Client: My target is a bacterial protein containing a transcriptional coactivator p15 (PC4) C-terminal domain: MNNQDEFKFEITKSYGVISAGKGGWNTELNEVSWNGRDPKFDIRPWSPDHQKMGKGITLTRDELIALKKLLDEAGI

My starting nanobody is: QVQLQESGGGLVQPGGSLRLSCAASGFTFSDYNMYWVRQAPEKGLEWVSTIYNNDGQTYYKDSVKGRFTVSRDNAKNTLYLQMNSLKPEDAAQYYCAAGVSSYSGKYRYRGQGTQVTVSS

Structure prediction before any mutation:
Amino acid sequence: MNNQDEFKFEITKSYGVISAGKGGWNTELNEVSWNGRDPKFDIRPWSPDHQKMGKGITLTRDELIALKKLLDEAGI
Amino acid sequence: QVQLQESGGGLVQPGGSLRLSCAASGFTFSDYNMYWVRQAPEKGLEWVSTIYNNDGQTYYKDSVKGRFTVSRDNAKNTLYLQMNSLKPEDAAQYYCAAGVSSYSGKYRYRGQGTQVTVSS
């Protein structure tokens, strides 16, 4: 959605930066409410003013917990 | 009730300095990245600075980098903006902001603002 955002969002909690990118864009872990729904975990790049977002992934709490377990098992 | 209250604006000459403060209440301040934004007459809202909640990393609009310094005190729920080497183009109503929301066009919470006027 380039010109008009038909998809509404709100960042409800910030956990921090996973990696720094070019131009002040950071890949972050946040809680995000999409279209007024209960917040989910979200990993994606954001511009420094947080007005632009890159492609990312939305995770339920259970999915994030499962990811942590897989990473632990892999020794990462 | 979320409240953001800016203070510290005023009239300065070019090259002068001002320190803005923003007192926050009604939300968990440490959960939010904080922003300074500004609006000059007949212009849109312009992003000035971001400070992250967890590690205090800071980012600035290019035109203010090196002149402005954002800081926060999570224990006091207060956001600051030190503005040095002020220029006429910095004159604006300055707002502190929290909460990114596409519903409100940019930021969910914003104070009433404080006026910065730069004139020779």

How does it sit?

Consultant: All structures and binding effects here are computed, not measured. Numbering runs sequentially along each chain, without an antibody scheme.

In CDR3, V100 and S102 pair backbone to backbone with target strand residues I11 and F9, and R108 forms a salt bridge with target E10. CDR1 lies along target T12 to S14. Binder Y35, W47, T50, Y52 and Y59 gather around the target's P48–H50 loop.

Client: Which way does T50F+R108Y move binding?

Consultant: Sharply downward, in the prediction. Binder T50 hydrogen-bonds to the target's P48 backbone, and R108 pairs with target E10. The new side chains can reproduce neither bond, but the variant cannot be placed reliably, and neither change can be blamed alone.

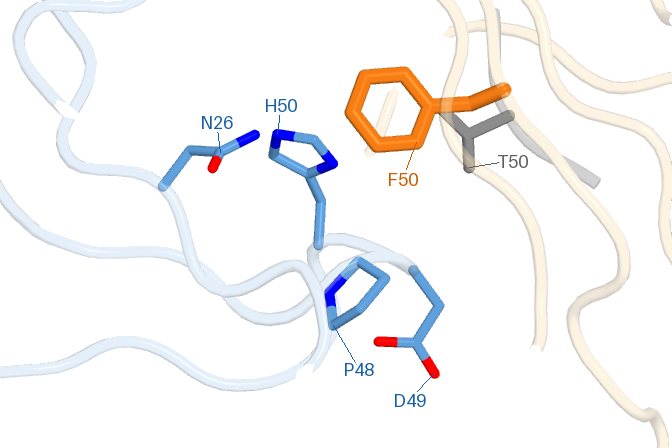
T50F near target N26, P48, D49 and H50, with the old side chain gray, the new one orange and target residues blue. These views use one predicted model apiece and draw its polar contacts as dashes; the description keeps to bonds found in a majority of the models.

Client: Does K106N make the binder less effective?

Consultant: No, it is predicted to be about equally effective. Both residues rest against target Q51 and bond to it through their backbone, so lysine's charge seems dispensable. The starting design remains the incumbent, the best so far.

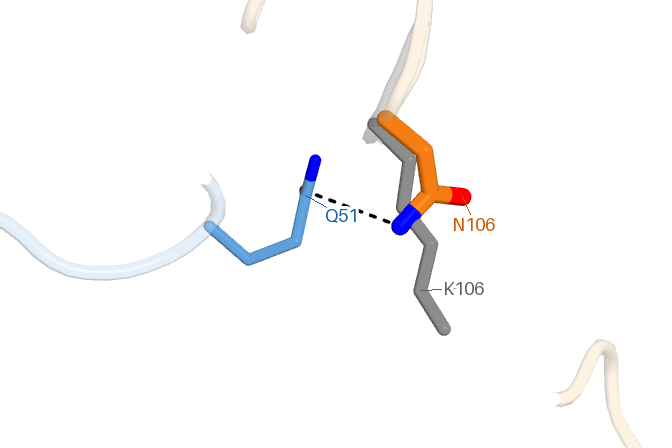
K106N beside target Q51.

Client: Verdict on Y52G+R108K?

Consultant: Strongly detrimental, as modelled. Binder Y52 lies against target V17, E28 and H50 and hydrogen-bonds to N26 and E28; glycine keeps none of this. K108 retains the salt bridge to target E10, which suggests the missing ring matters more, though the changes are not separated.

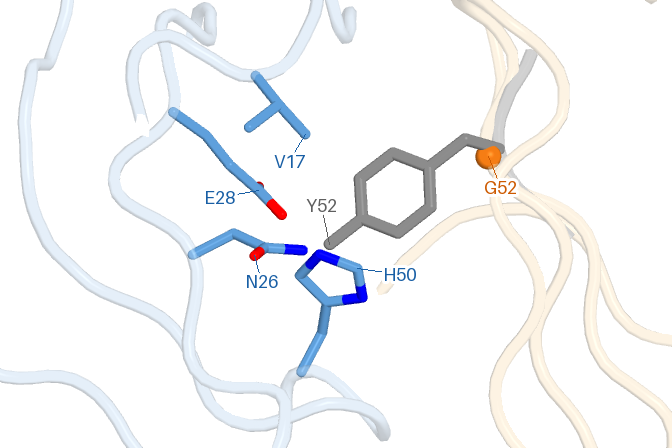
Y52G with target V17, N26, E28 and H50.

Client: Is D31T+Y32E predicted to be the better binder?

Consultant: Yes, predicted better. Binder D31 touches target K13 and pairs with the S14 backbone, while Y32 contacts target T12. Neither replacement holds a lasting contact, and binder N53 loses its bond to target S14, so the contacts do not explain the gain. Both changes carry forward in the new incumbent.

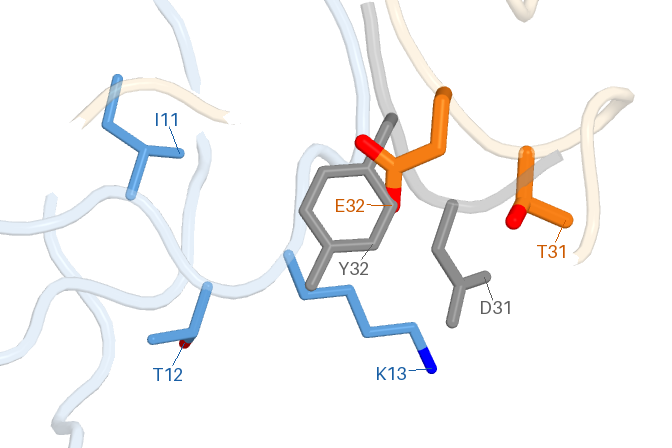
D31T+Y32E near target I11, T12 and K13.

Client: Does S101L make the association less stable?

Consultant: Yes, the modelled association is less stable. Binder S101 touches target E10 and hydrogen-bonds to it, whereas leucine only touches it. A hydroxyl probably suits that acidic neighbour better than a hydrocarbon does.

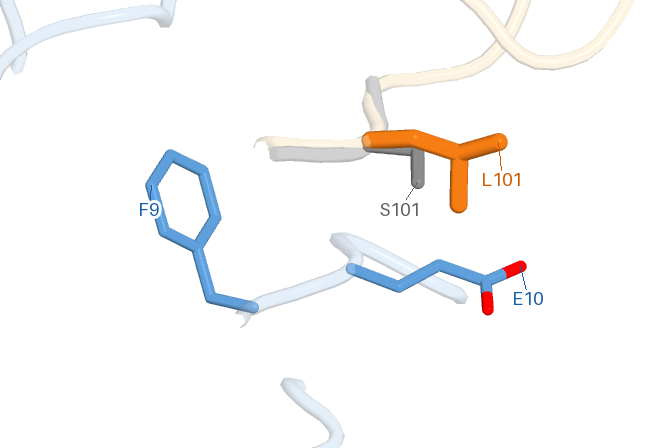
S101L beside target F9 and E10.

Client: Is binding enhanced by Y107S?

Consultant: No, predicted binding is greatly diminished. Binder Y107 hydrogen-bonds to the target's D49 backbone. Serine also has a hydroxyl but is presumably too short to reach, and binder S101 loses its bond to target E10 as well.

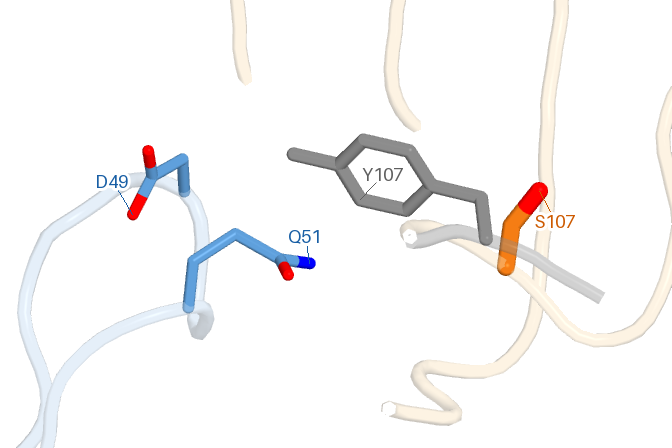
Y107S with target D49 and Q51.

Client: In which direction does Y103W shift binding?

Consultant: Neither way, by prediction. Binder Y103 lies against target K8 and E10, and tryptophan against K8 and N35. The trade appears even, so the incumbent stays.

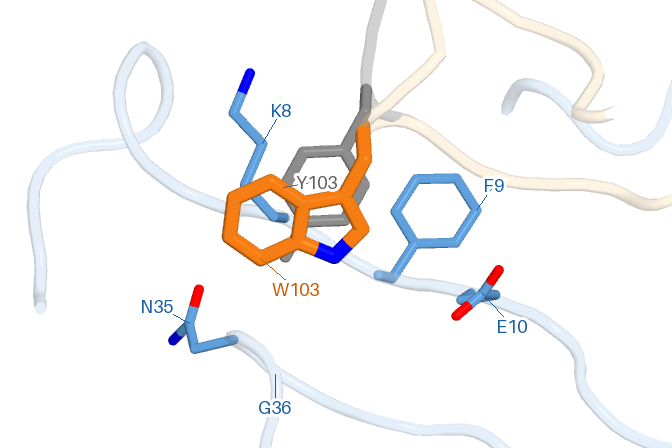
Y103W near target K8, E10 and N35.

Client: Does Y52H+S102W render the binder less effective?

Consultant: Yes, far less effective in the model. Binder H52 only grazes target V17, N26, E28 and H50, losing tyrosine's hydrogen bonds. W102 keeps the backbone pairing with target F9 and reaches E6 and K8, but drops serine's additional bond to F9. Either change could contribute.

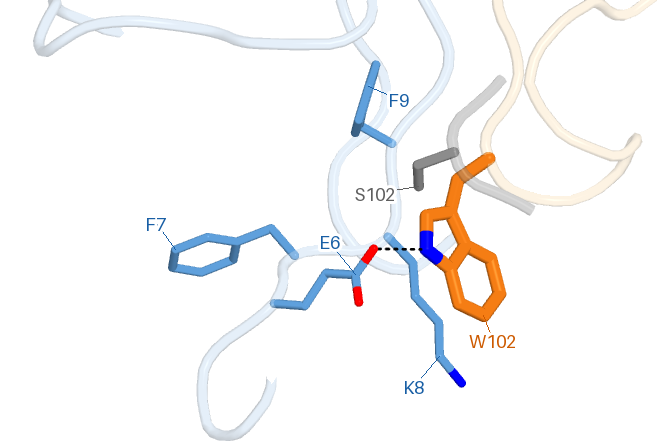
S102W alongside target E6, F7, K8 and F9.

Client: What is the verdict on Y35T+S102M?

Consultant: Predicted to be highly detrimental. In the incumbent, Y35 bonds to target H50 and S102 to target F9. The variant has no dependable placement, so its contacts are unknown and the blame cannot be divided.

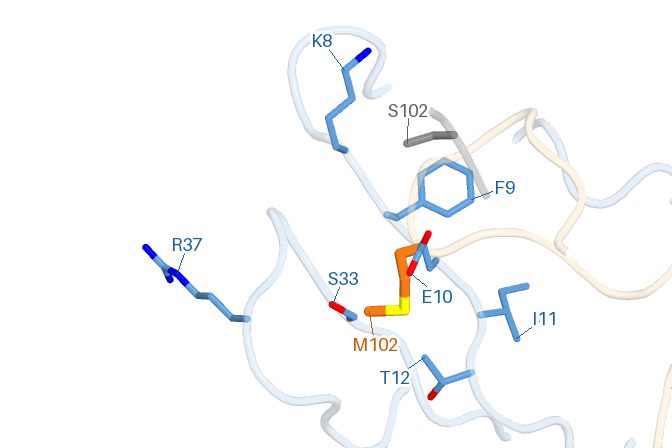
S102M, overlaid on the incumbent's pose, near target K8 to T12, S33 and R37.

Client: Is Y103A expected to bind better?

Consultant: No, it is predicted comparable. Alanine gives up the ring's contacts with target K8 and E10 and merely brushes K8 and F9, while binder V100 gains contact with F9. The ring seems optional, but the incumbent stands.

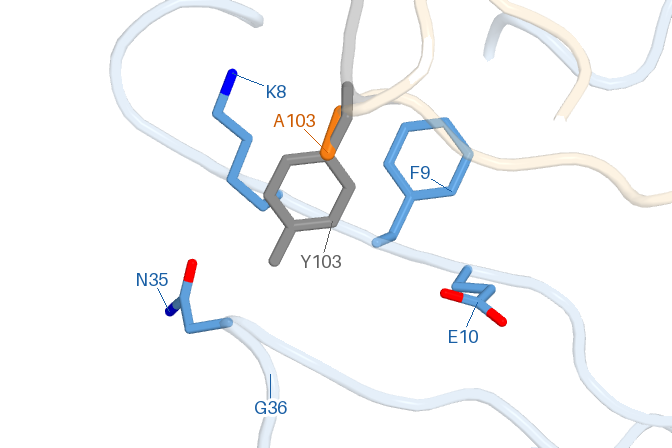
Y103A near target K8, F9 and E10.

Client: Does V100W destabilize the association?

Consultant: Yes, the computed association is much less stable. Binder V100 nestles against target I11 and H50 and pairs with the I11 backbone. Tryptophan loses all this and meets target F9 and Q51 instead. Its bulk probably pushes CDR3 off that pairing.

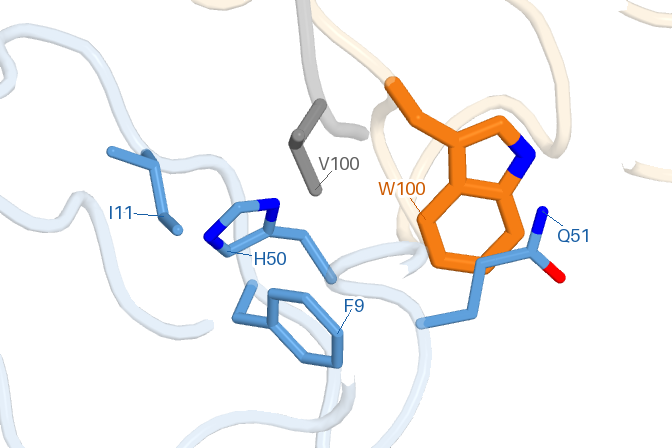
V100W among target F9, I11, H50 and Q51.

Client: Does K106H+Y107T enhance binding?

Consultant: No, expected binding is diminished. Binder H106 still touches target Q51 but lacks lysine's backbone bond, and T107 loses tyrosine's bond to target D49. That fits the need for reach suggested by Y107S, although H106 may share responsibility.

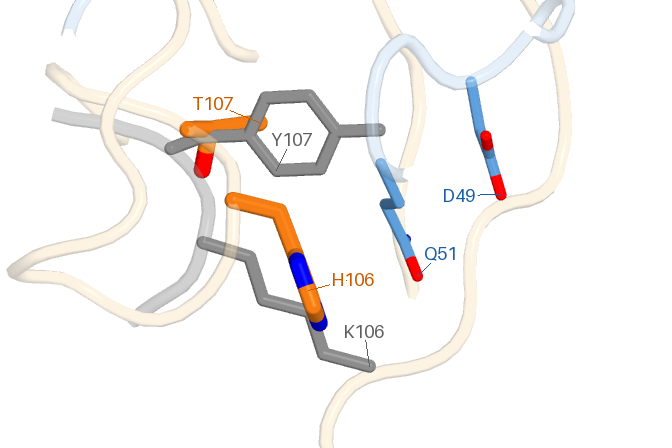
K106H+Y107T beside target D49 and Q51.

Client: Which way does binding go with T50F alone?

Consultant: Steeply downward, as predicted. Phenylalanine trades the bond to the target's P48 backbone for contact with target H50. Meanwhile binder Y52 loses hold of that histidine, and Y59 of the proline. The ring apparently crowds its neighbours, and it is damaging even without R108Y.

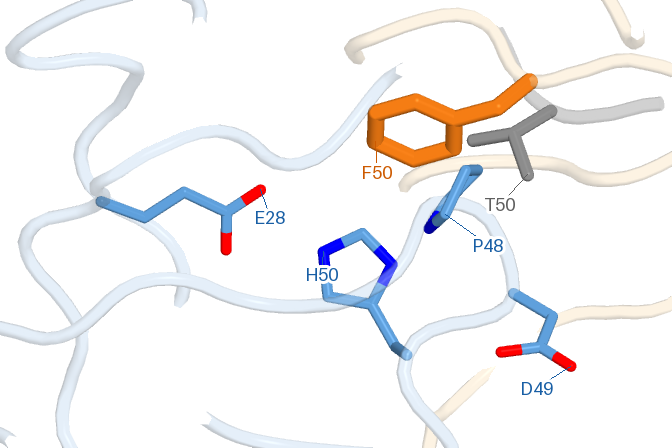
T50F with target E28, P48, D49 and H50.

Client: Is the binder less effective with Y35Q?

Consultant: Yes, it is modelled as far less effective. Binder Y35 both presses against target H50 and hydrogen-bonds to it, while glutamine only skims that loop. A flexible amide seems a poor substitute for a rigid ring bearing a hydroxyl.

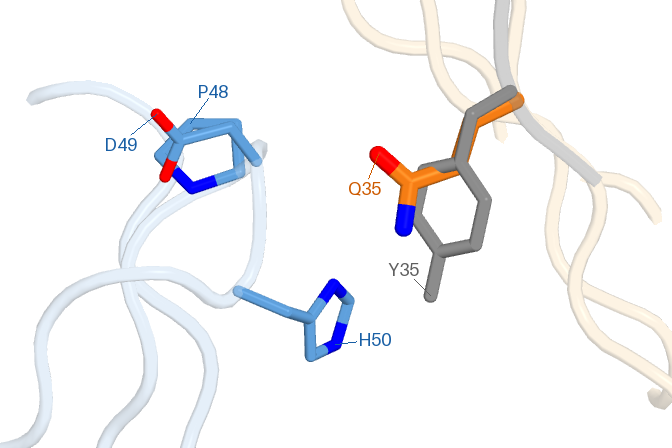
Y35Q beside target P48, D49 and H50.

Client: Your verdict on N53Y?

Consultant: Beneficial, by prediction. The incumbent's N53 has no persistent target contact. Tyrosine settles against target S14 and hydrogen-bonds to its backbone, and binder N54 gains a bond to the target's Y15 backbone. The longer side chain plausibly bridges a gap to this strand. This design becomes the incumbent.

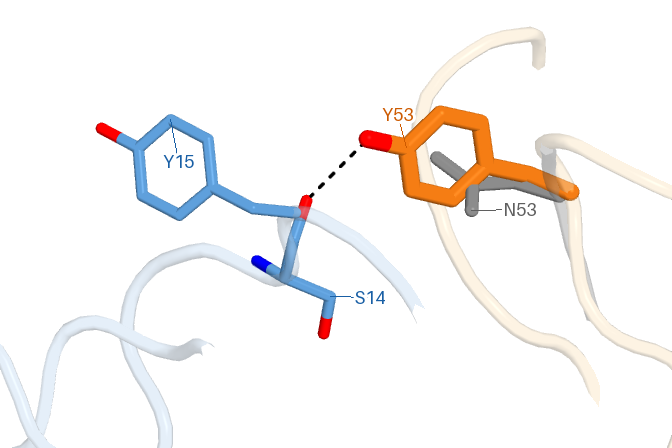
N53Y beside target S14 and Y15.

Client: Is Y103F predicted to beat that design?

Consultant: No, predicted comparable. Phenylalanine lacks tyrosine's bond to the target's G36 backbone, but keeps contact with K8 and E10 and also touches F9, N35 and G36. Again the position looks tolerant, and Y103 stays.

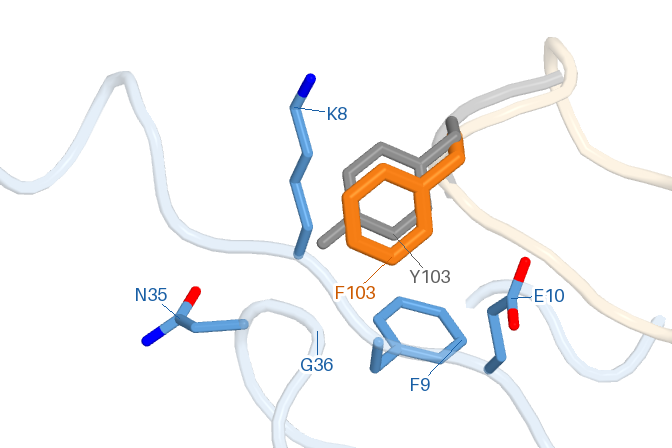
Y103F among target K8, F9, E10, N35 and G36.

Client: Does Y52R+S102T make the complex less stable?

Consultant: Yes, far less stable in the prediction. The incumbent's Y52 bonds to target N26, E28 and H50, and S102 to target F9, but no trustworthy arrangement emerges for the variant. Every design replacing Y52 fares badly, though each carries a second change.

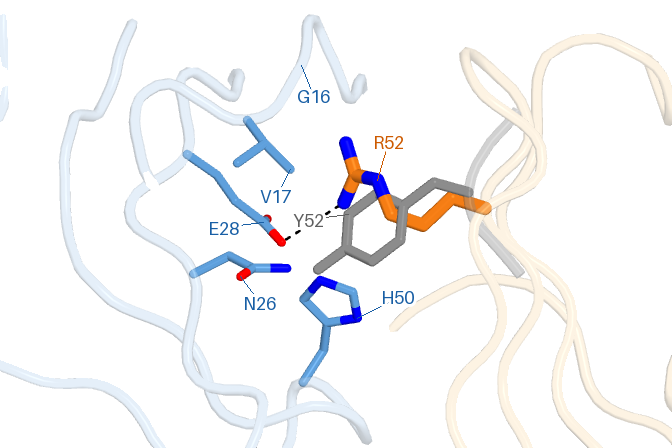
Y52R near target V17, N26, E28 and H50.

Client: Is binding enhanced by Y53T+V100I?

Consultant: No, computed binding is diminished. Binder T53 loses tyrosine's hold on target S14, and N54's bond to target Y15 disappears. I100 keeps valine's contacts, which points toward position 53. However, binder Y107 also loses its bond to target D49, so isoleucine cannot be cleared.

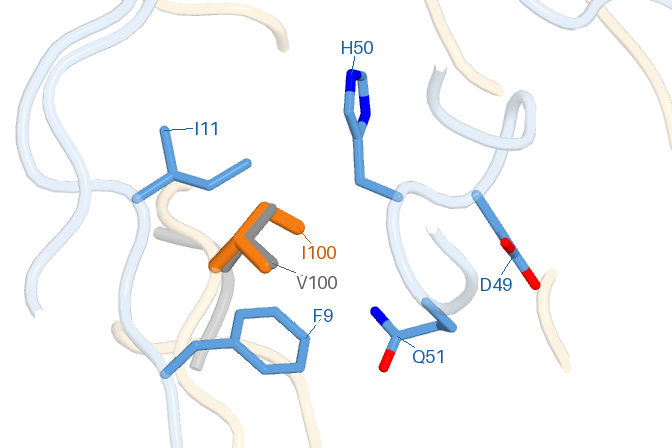
V100I among target F9, I11, D49, H50 and Q51.

Client: In which direction does K106S move binding?

Consultant: No shift is predicted. Serine gives up lysine's packing against target Q51 but keeps the backbone bond, as asparagine does. That bond seems to count for more than the side chain. The incumbent stays.

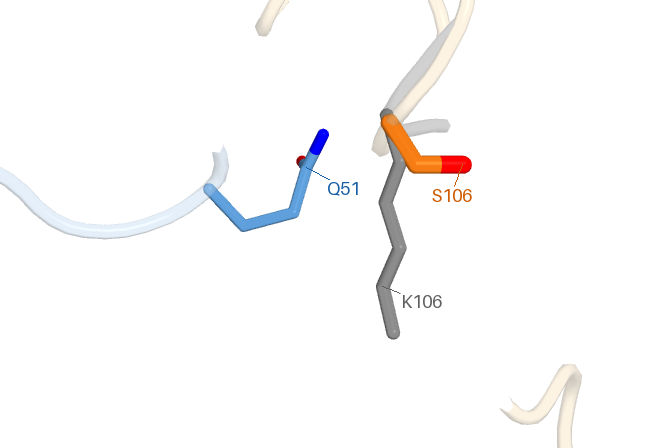
K106S beside target Q51.

Client: Which design is best overall?

Consultant: D31T+Y32E+N53Y, which has a confidently modelled interface and is predicted to bind better than the start: QVQLQESGGGLVQPGGSLRLSCAASGFTFSTENMYWVRQAPEKGLEWVSTIYYNDGQTYYKDSVKGRFTVSRDNAKNTLYLQMNSLKPEDAAQYYCAAGVSSYSGKYRYRGQGTQVTVSS

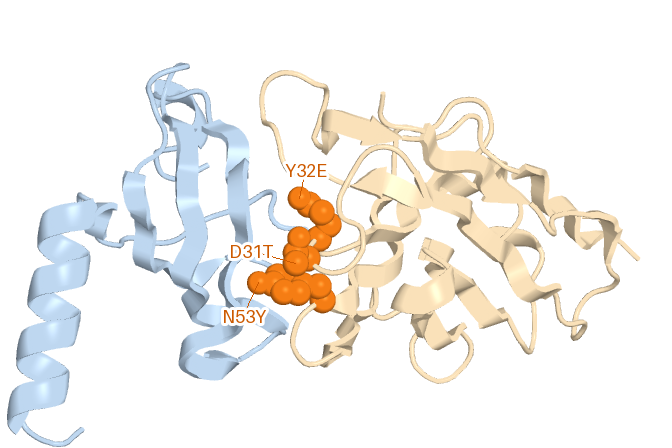
The final complex, with the target pale blue, the binder pale orange and the side chains of D31T+Y32E+N53Y as orange spheres.

Client: What does this target want from a binder?

Consultant: The predictions favor a close fit around the target's P48–H50 loop: tyrosines at binder positions 35 and 107 for reach and hydrogen bonding, and a small polar threonine at 50. Tyrosine at 52 probably belongs here too, though the evidence comes from paired changes.

Along the target's F9–Y15 stretch, they favor compact valine at binder position 100, serine at 101, tyrosine at 53 and, less certainly, serine at 102. Binder T31 and E32 help as a pair, for unclear reasons. Position 103 tolerates varied sizes, and 106 accepts smaller polar residues that keep its backbone bond.

They argue against bulky rings at binder positions 50 and 100, leucine at 101, and shortening the tyrosines that hold the target's loop.